# A helical minibinder against a Haloarculaceae integrase

An arginine on one of the target's helices reaches into a patch of glutamates on the starting binder, one of several arginines lining this site. The target is a site-specific integrase from Haloarculaceae, possibly a single domain of it. The binder has 79 residues, forming two helices joined by a loop. All structures here are predicted, and every binding outcome is computed from them rather than measured.

Target sequence: MTQDLEPIAPQKAVDLYLAQREDDASERTVQAHKYRLKHFVRWCGQEDLTNLNNLTGRRLYEYRLWRKDDGDLNPVSLRTQLSTLRAFVRFCASIDAIESGTHEEVLLPTLDANDDGKDEMLDAERAEKKG

Starting binder: QKKKKKKRAELEEIERMIKNLESALADLAEYLKDLRKAAKKGKGKKNAEEELEEYEEEYREFLQLLRRYRRKKEKLEQQ

Predicted structure:
């Protein structure tokens, strides 16, 4: 409530994020993050989310559900893409585009291979194959 | 025959998960190497140190998960 946010479009924010990554990561890593965040930008376009100031935890959870279905993603791939999204949202807070702490609301799916993990893996795989 | 088909399908899914984890860990290892270099150079040091801690934790989680899937595969193959 007391934080003044700077408006920014999703693609512009991703461009800034990737420029920072180019200073501290290999080209291969930057390309991987670029690929993963391309899906987030596409979703923002579909949702008419043109200003990241309006990104909330509820919207981030909606993205998680959408992305799993859109890419027919297995659980590890979904976790990887959401972890990259979390790093991106943290960066956006550092440039006052998103409220501080919002990155914590990028909830990562639990991946459990315990003896009872059969149902968790099947549920994740079942949702992954929805394509 | 139904039991064998279900076991084979489960084994195939476990093997797929193992390959995905191995690929994700290889990517994470490369990124962690880059982040450690950046943290030593002091370029964006606060963000780099925070991100390093998060990715190191993710690496440990994925590695632990990989070990669990490998153990699950061994158990299933012994049946």
């Amino acid at each position: 409530m007391t934080q003044d946010l700077e408006p920014i479009a999703p693609q512009k924010a991703v461009d800034l994020y990737l420029a920072q990554r180019e200073d501290d990561a290999s080209e291969r890593t930057v390309q991987a993050h670029k690929y993963r965040l391309k899906h987030f930008v596409r979703w923002c376009g579909q949702e008419d989310l043109t200003n990241l100031n309006n990104l909330t935890g509820r919207r981030l959870y909606e993205y998680r559900l959408w992305r799993k279905d859109d890419g027919d993603l297995n659980p590890v791939s979904l976790r990887t893409q959401l972890s990259t999204l979390r790093a991106f949202v943290r960066f956006c807070a550092s440039i006052d585009a998103i409220e501080s702490g919002t990155h914590e609301e990028v909830l990562l799916p639990t991946l459990d291979a315990n003896d009872d993990g059969k149902d968790e893996m099947l549920d994740a795989e079942r949702a992954e194959k929805k394509g | 025959q139904k039991k064998k088909k279900k076991k084979r399908a489960e084994l195939e899914e476990i093997e797929r998960m193992i390959k995905n984890l191995e690929s994700a860990l290889a990517d994470l290892a490369e990124y962690l190497k880059d982040l450690r270099k950046a943290a030593k150079k002091g370029k964006g040091k606060k963000n780099a140190e925070e991100e390093l801690e998060e990715y190191e934790e993710e690496y440990r989680e994925f590695l632990q998960l990989l070990r669990r899937y490998r153990r699950k595969k061994e158990k299933l193959e012994q049946q």

At the outset, the binder's first helix runs past target Val76, Arg36 and Arg21. Its second helix pairs Glu50 and Glu54 with that first arginine, target Arg90, then continues past target Arg79 to the loop around Ala113. Each step makes replacements in the running best and is compared with it.

## p.Gly44Phe

Grafting p.Gly44Phe onto the starting binder greatly improves its predicted grip. Gly44, in the binder's loop, has no lasting contact, whereas phenylalanine rests against target Gln20, Phe91 and Ser94. The ring probably covers a partly nonpolar surface that glycine, lacking a side chain, leaves bare. This becomes the running best.

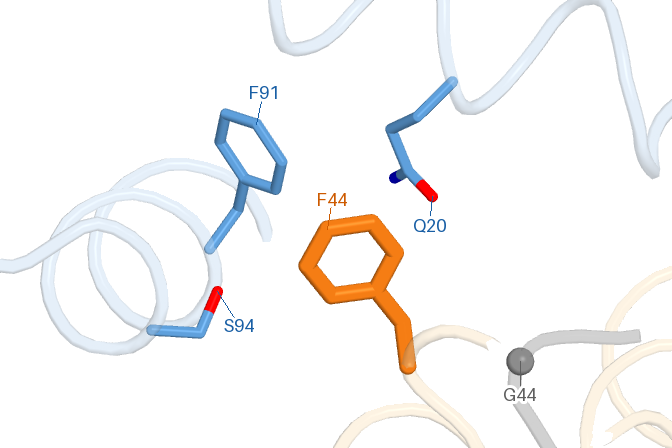
The p.Gly44Phe replacement beside target Gln20, Phe91 and Ser94, with the old residue in gray, the new side chain in orange and target residues in blue. Each close-up shows one of several predicted models, with close polar atoms joined by dashes; a bond that most other predictions lack is treated as absent in the text.

## p.Leu21Ile/p.Phe44Ile/p.Glu50Phe/p.Tyr69Arg

With p.Leu21Ile/p.Phe44Ile/p.Glu50Phe/p.Tyr69Arg in place, the binder is expected to bind far worse, and it cannot be placed reliably on the target. The set removes the new loop ring, Glu50's salt bridge to target Arg90 and the tyrosine that hydrogen-bonds to the target's Asp112 backbone. It also reshapes the side chain on target Val76. Any of these could matter, and none is kept.

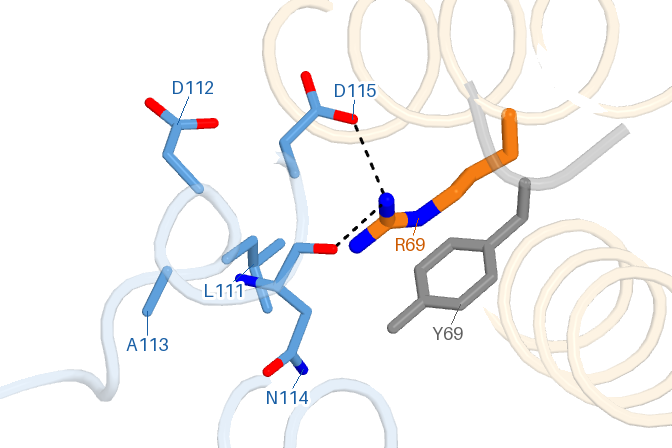
The p.Tyr69Arg replacement beside the target loop from Leu111 to Asp115.

## p.Phe44Leu/p.Phe62Tyr/p.Leu65Val

For p.Phe44Leu/p.Phe62Tyr/p.Leu65Val, the prediction is much looser binding. Leu44 leaves the patch around target Phe91 and only grazes Asp24. On the second helix, Tyr62 keeps phenylalanine's contacts with target Arg79 and Leu111, while Val65 holds target Leu111 but loses Asp112 and Ala113. The vacated loop patch is the likeliest cost, though it is not isolated. The running best stands.

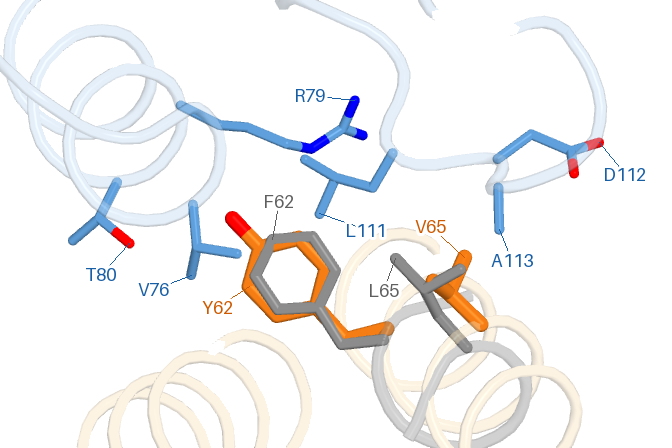
The p.Phe62Tyr/p.Leu65Val replacements near target Arg79, Leu111, Asp112 and Ala113.

## p.Phe62Ile/p.Lys72Arg/p.Leu76Phe

Computationally, the binder carrying p.Phe62Ile/p.Lys72Arg/p.Leu76Phe compares very unfavorably with the running best and finds no dependable pose. Lys72 only brushes the target loop beforehand, and Leu76 has no stable contact. Suspicion therefore falls on position 62, where a short, branched isoleucine may not span target Arg79 and Leu111 as the ring does. The set is dropped.

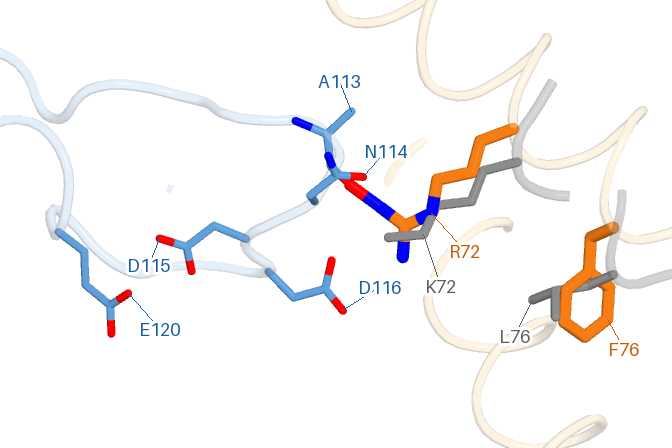
The p.Lys72Arg/p.Leu76Phe replacements near target Ala113 to Asp116 and Glu120.

## p.Glu50Ser/p.Glu61Asp/p.Leu76Met

Introducing p.Glu50Ser/p.Glu61Asp/p.Leu76Met sharply loosens the predicted grip and leaves the binder's placement uncertain. In the running best, Glu50 pairs with target Arg90 and Glu61 with target Arg79. Serine gives up the charge and aspartate shortens the reach, so both pairings may suffer. Position 76 has no steady contact to lose. Nothing carries forward.

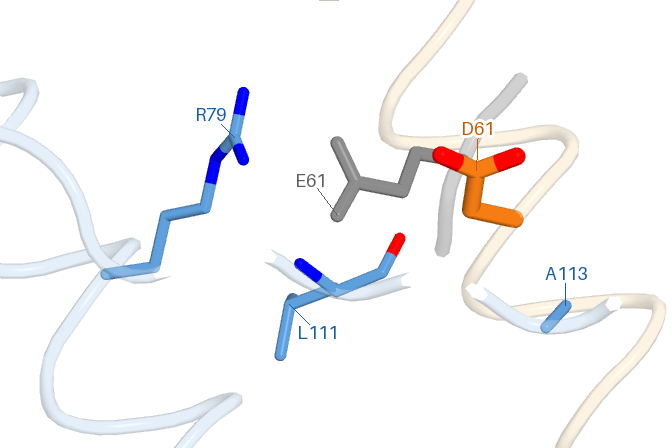
The p.Glu61Asp replacement near target Arg79, Leu111 and Ala113.

## p.Lys6Arg/p.Ala9Arg/p.Lys41Thr/p.Glu58Met

With p.Lys6Arg/p.Ala9Arg/p.Lys41Thr/p.Glu58Met, the binder is predicted to bind better. Only position 58, on the second helix, engages the target. It trades a salt bridge to target Arg79 and a hydrogen bond to Ser83 for packing against both. Methionine may suit the nonpolar stem of that arginine, though the other replacements could contribute indirectly. The whole set enters the running best.

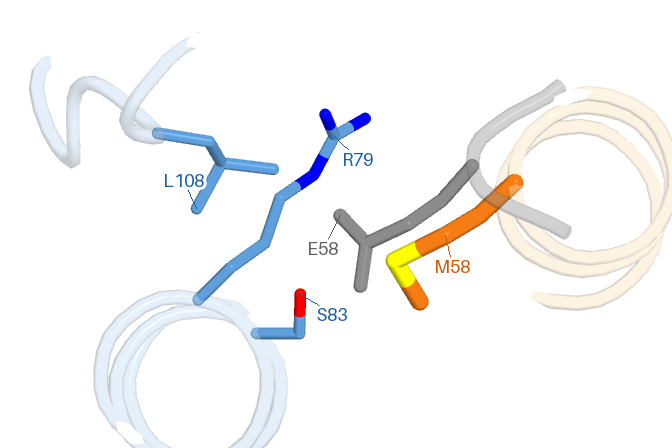
The p.Glu58Met replacement near target Arg79, Ser83 and Leu108.

## p.Ile14Lys/p.Leu35Asp/p.Glu50Gln/p.Phe62Leu

The p.Ile14Lys/p.Leu35Asp/p.Glu50Gln/p.Phe62Leu variant binds more loosely in the model. Asp35 gains a salt bridge to target Arg21, but binder Tyr31 loses its hydrogen bond to that residue. Gln50 meets target Arg90 with a neutral hydrogen bond instead of a charge pair, and Leu62 keeps target Leu111 but loses Arg79. Position 14 stays off the interface. The new salt bridge apparently fails to offset the rest, and the set is discarded.

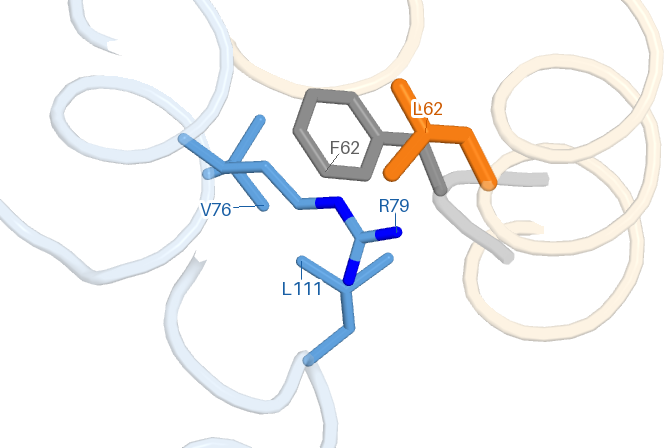
The p.Phe62Leu replacement near target Val76, Arg79 and Leu111.

## p.Arg16Gln/p.Asp27Gln/p.Tyr69Ser

In the calculation, the binder carrying p.Arg16Gln/p.Asp27Gln/p.Tyr69Ser binds comparably to the running best. Positions 16 and 69 make no lasting contact here, before or after. On the first helix, Gln27 exchanges aspartate's salt bridges to target Arg28 and Arg36 for a hydrogen bond to Arg36, suggesting that charge is dispensable at this position. The running best is retained.

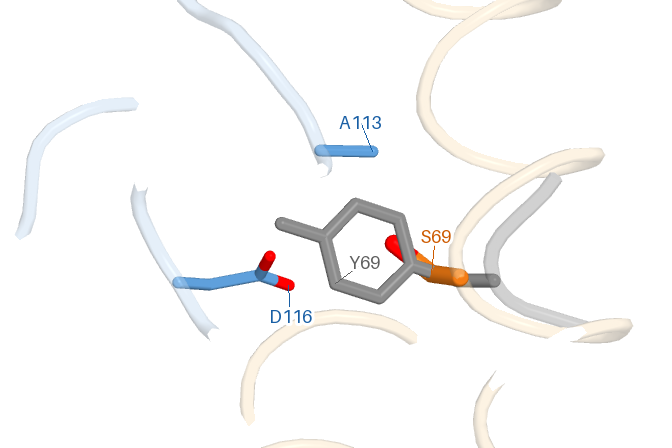
The p.Tyr69Ser replacement near target Ala113 and Asp116.

## p.Arg6Ala/p.Phe44Tyr/p.Arg68His

Adding p.Arg6Ala/p.Phe44Tyr/p.Arg68His leaves the predicted grip essentially unchanged. Tyr44 covers target Gln20, Phe91 and Ser94 just as phenylalanine does, consistent with the ring being what matters. His68 stays against target Ala113 and adds a hydrogen bond to its backbone, while position 6 remains out of contact. These replacements are not adopted.

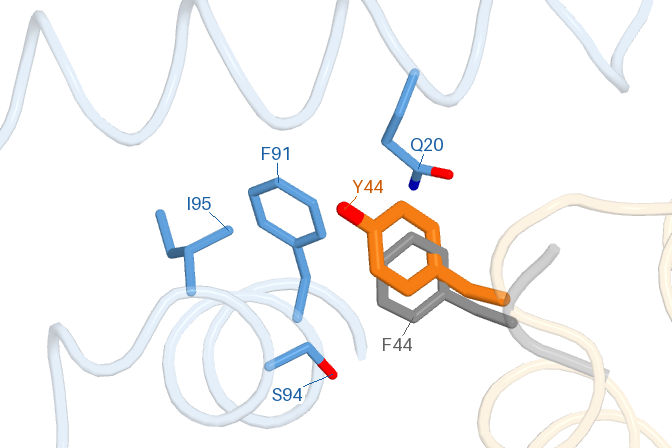
The p.Phe44Tyr replacement near target Gln20, Phe91, Ser94 and Ile95.

## p.Phe44Leu/p.Glu50Tyr/p.Met58Thr

With p.Phe44Leu/p.Glu50Tyr/p.Met58Thr in place, expected binding is far worse and no trustworthy complex emerges. The ring on target Phe91, an acid on target Arg90 and the long side chain over target Arg79 and Ser83 all go together. Each loss is a plausible cause, and the running best stays.

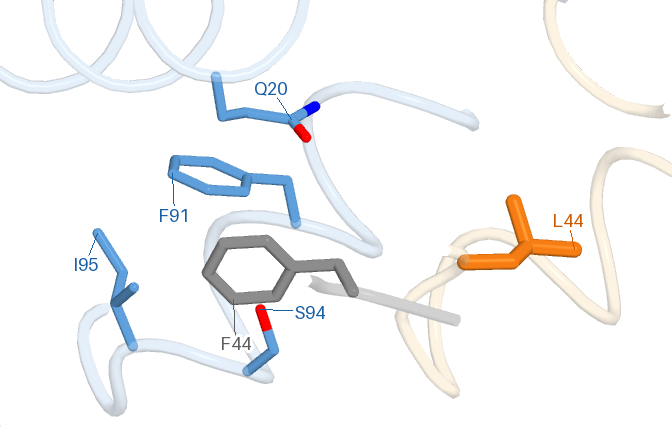
The p.Phe44Leu replacement, laid onto the earlier design's pose, near target Gln20, Phe91, Ser94 and Ile95.

## p.Arg9Asn/p.Tyr31Leu/p.Glu51Lys/p.Tyr55Glu

For p.Arg9Asn/p.Tyr31Leu/p.Glu51Lys/p.Tyr55Glu, modelled binding is much looser, with no settled pose. Beforehand, Tyr31 and Glu51 hold target Arg21 from different helices, by a hydrogen bond and a salt bridge. Leucine cannot make that bond, and lysine would bring a like charge toward the arginine. The Tyr55 ring on target Ser83 also goes, while Arg9 has no contact to give up. The set is dropped.

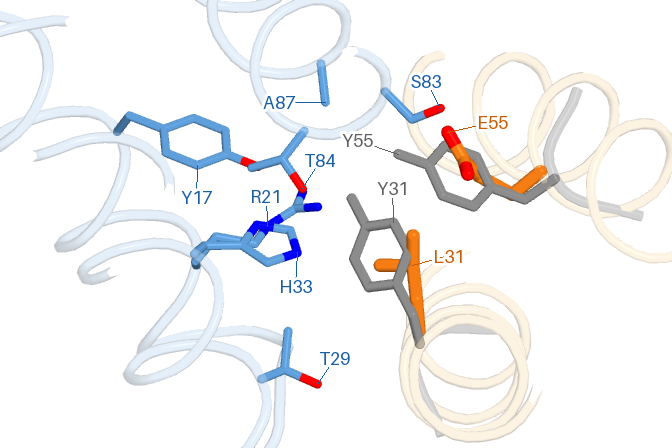
The p.Tyr31Leu/p.Tyr55Glu replacements, laid onto the earlier design's pose, near target Arg21, Thr29, His33 and Ser83.

## p.Asn20Tyr/p.Asp27Glu/p.Glu30Ile

Computationally, the binder carrying p.Asn20Tyr/p.Asp27Glu/p.Glu30Ile compares favorably with the running best. All lie on the first helix. Tyr20 rests on target Asn74 and Val76, replacing a hydrogen bond to Asn74 with packing. Ile30 gives up a hydrogen bond to target Ser26 and leans on Arg28, while Glu27 keeps the salt bridge to target Arg28 but loses Arg36. Better nonpolar coverage may explain the joint gain. This becomes the running best.

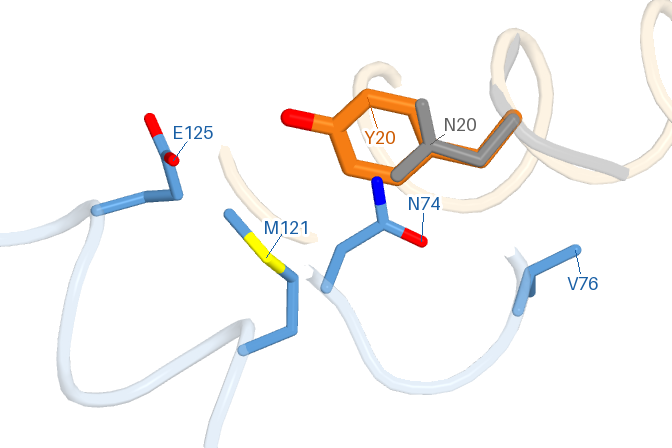
The p.Asn20Tyr replacement near target Asn74 and Val76.

## p.Asn47Lys/p.Glu61Ala/p.Tyr69Arg/p.Lys72Tyr

Grafting p.Asn47Lys/p.Glu61Ala/p.Tyr69Arg/p.Lys72Tyr onto the running best greatly weakens its predicted hold, and its position becomes unreliable. Asn47, early in the second helix, lies against target Arg90 and hydrogen-bonds to Ser94, so lysine there may be repelled. Ala61 cannot keep the salt bridge to target Arg79. Positions 69 and 72 have little contact beforehand. None of this is kept.

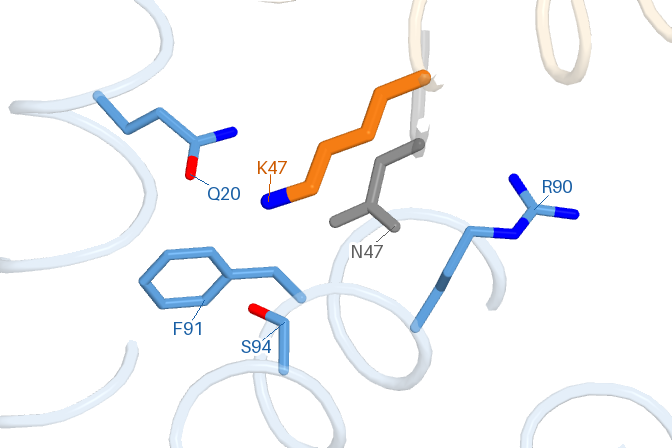
The p.Asn47Lys replacement near target Gln20, Arg90, Phe91 and Ser94.

## p.Glu27Gln/p.Asn47Val/p.Glu54Asp

With p.Glu27Gln/p.Asn47Val/p.Glu54Asp, the binder is expected to bind far worse. Gln27 swaps a salt bridge to target Arg28 for a hydrogen bond to Arg36, and Asp54 pairs with target Arg86 as well as Arg90. Val47 still touches target Arg90 but cannot hydrogen-bond to Ser94. Meanwhile binder Phe44 slips off target Phe91 and Ser94, and binder Met58 off Arg79. Those indirect losses may be the main cost. The running best stands.

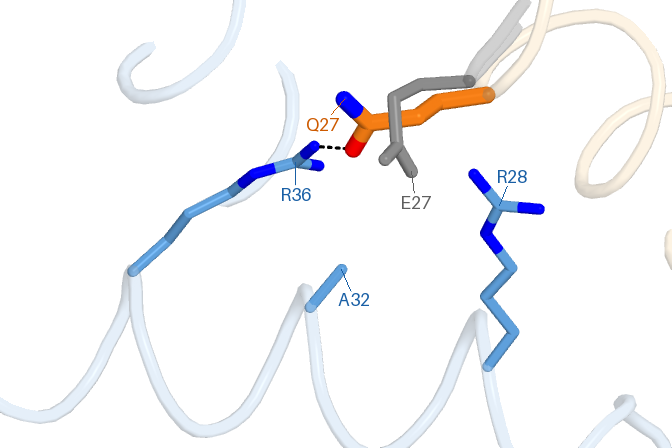
The p.Glu27Gln replacement near target Arg28, Ala32 and Arg36.

## p.Glu10Lys/p.Glu13Tyr/p.Glu27Gln/p.Leu65Val

The p.Glu10Lys/p.Glu13Tyr/p.Glu27Gln/p.Leu65Val variant is predicted to bind more tightly. Near the start of the first helix, previously idle positions engage an acidic target loop. Lys10 pairs with target Asp116, and Tyr13 hydrogen-bonds to target Asp115 while lying along Asp115 to Gly117. Binder Arg6 and Arg9 now reach target Glu125 and Glu128.

Removing acids that face acids plausibly lets this end of the helix settle. Gln27 again bonds to target Arg36, and Val65 touches target Leu111 and Ala113. Both appear in earlier losing sets, so neither seems harmful in every context. The whole set is carried forward.

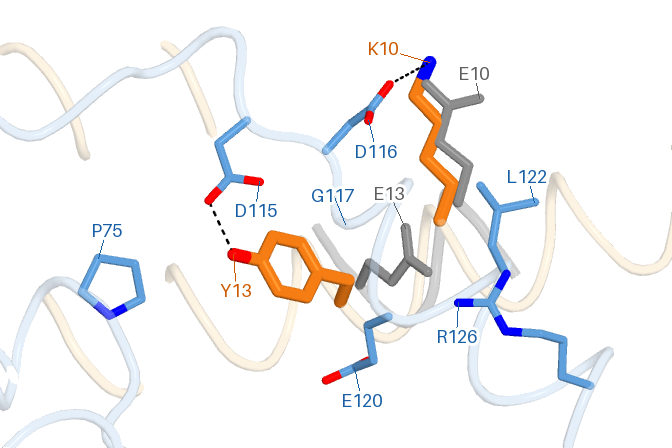
The p.Glu10Lys/p.Glu13Tyr replacements near target Asp115, Asp116 and Gly117.

## p.Arg9Lys/p.Asn47Glu/p.Met58Gln/p.Arg68Glu

By calculation, the binder carrying p.Arg9Lys/p.Asn47Glu/p.Met58Gln/p.Arg68Glu binds less favorably than the running best. Lys9 keeps target Met121 but loses the salt bridge to Glu128. Gln58 trades packing on target Arg79 and Ser83 for a hydrogen bond to Ser83, and Glu68 stays on target Ala113. Glu47 loses target Arg90 despite its complementary charge, and Phe44 again leaves target Phe91 and Ser94. This hints that Asn47 helps seat the binder's loop. The set is discarded.

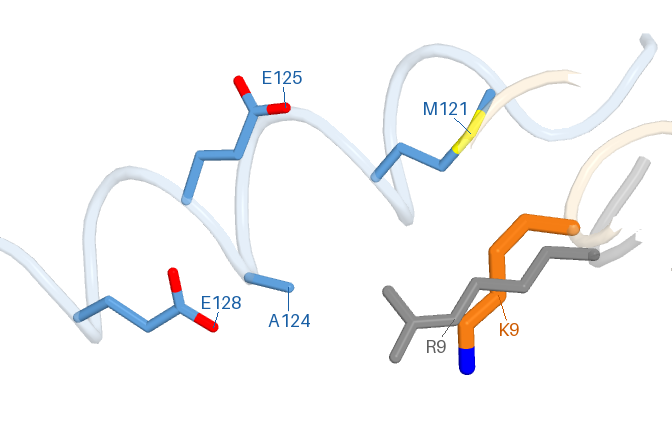
The p.Arg9Lys replacement near target Met121, Ala124, Glu125 and Glu128.

## p.Met17Leu/p.Asp34Lys/p.Phe44Tyr/p.Tyr69Ala

Introducing p.Met17Leu/p.Asp34Lys/p.Phe44Tyr/p.Tyr69Ala severely loosens the modelled grip, leaving no credible pose. Asp34 accepts hydrogen bonds from target Ser26 and Thr29, a role lysine cannot fill. Tyr69 by now bonds to the backbone of target Asp112 and Asp115, which alanine cannot do, and Met17 rests on target Pro75. Tyr44 is a weaker suspect, having been tolerated earlier. The running best stays.

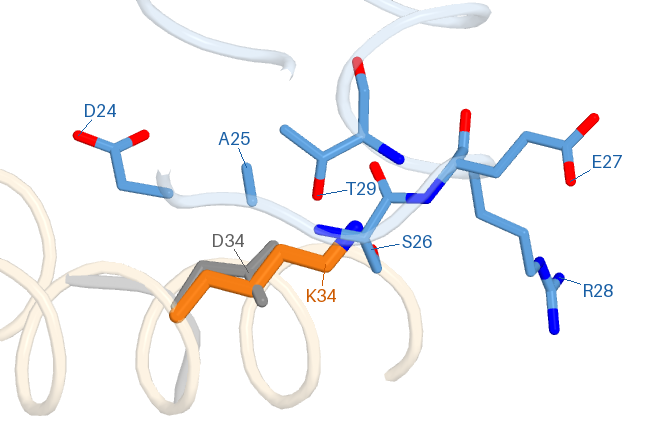
The p.Asp34Lys replacement, laid onto the earlier design's pose, near target Ala25, Ser26 and Thr29.

## p.Gln27Arg/p.Asn47Ser/p.Glu54Lys

With p.Gln27Arg/p.Asn47Ser/p.Glu54Lys in place, predicted binding is far worse and the binder cannot be confidently positioned. Arg27 replaces a hydrogen-bond partner of target Arg36, and Lys54 replaces a salt-bridge partner of target Arg90, so charge repulsion is a reasonable inference. Serine also shortens the side chain at 47 that lies against target Arg90. The set is not kept.

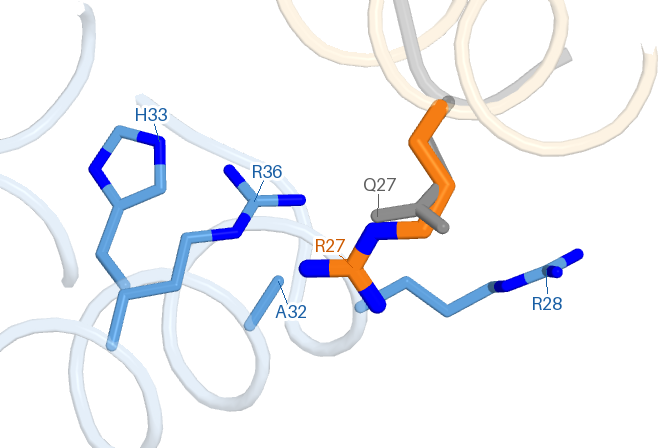
The p.Gln27Arg replacement, laid onto the earlier design's pose, near target Arg28, Ala32, His33 and Arg36.

## The resulting design and what the site favors

The best design overall is p.Lys6Arg/p.Ala9Arg/p.Glu10Lys/p.Glu13Tyr/p.Asn20Tyr/p.Asp27Gln/p.Glu30Ile/p.Lys41Thr/p.Gly44Phe/p.Glu58Met/p.Leu65Val. Its interface is confidently modelled, and it is predicted to bind far better than the start.

Final binder: QKKKKRKRRKLEYIERMIKYLESALAQLAIYLKDLRKAAKTGKFKKNAEEELEEYEEMYREFLQVLRRYRRKKEKLEQQ

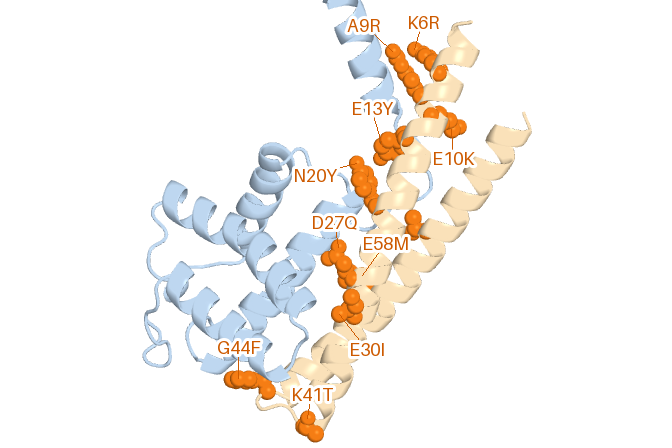
The whole final complex, with the target in pale blue, the binder in pale orange and side chains that differ from the start as orange spheres.

The predictions favor an aromatic ring at binder position 44, against target Gln20, Phe91 and Ser94. Phenylalanine there is the only replacement tested alone, so the remaining advice is inferred from grouped changes.

Along the target's basic face, the models favor binder Glu50 and Glu54 at Arg90, Glu61 at Arg79, and Glu51 with Tyr31 at Arg21. Binder Asp34 suits the hydrogen-bond donors of target Ser26 and Thr29, and Asn47 appears to support the loop ring. Not every arginine needs an acid: the favored designs pack binder Met58 and Phe62 against target Arg79 and Ile30 against Arg28, and accept a neutral Gln27 at Arg36. Binder Tyr20 covers target Asn74 and Val76.

The target's acidic stretch from Asp115 to Glu128 favors the opposite charge, with basic side chains at binder positions 6, 9 and 10 and a tyrosine at 13. The predictions argue against aliphatic substitutes for the rings at binder positions 44 and 62, against shortening or neutralizing the second helix's glutamates at 50, 54 and 61, and against positive charges facing the target's arginines.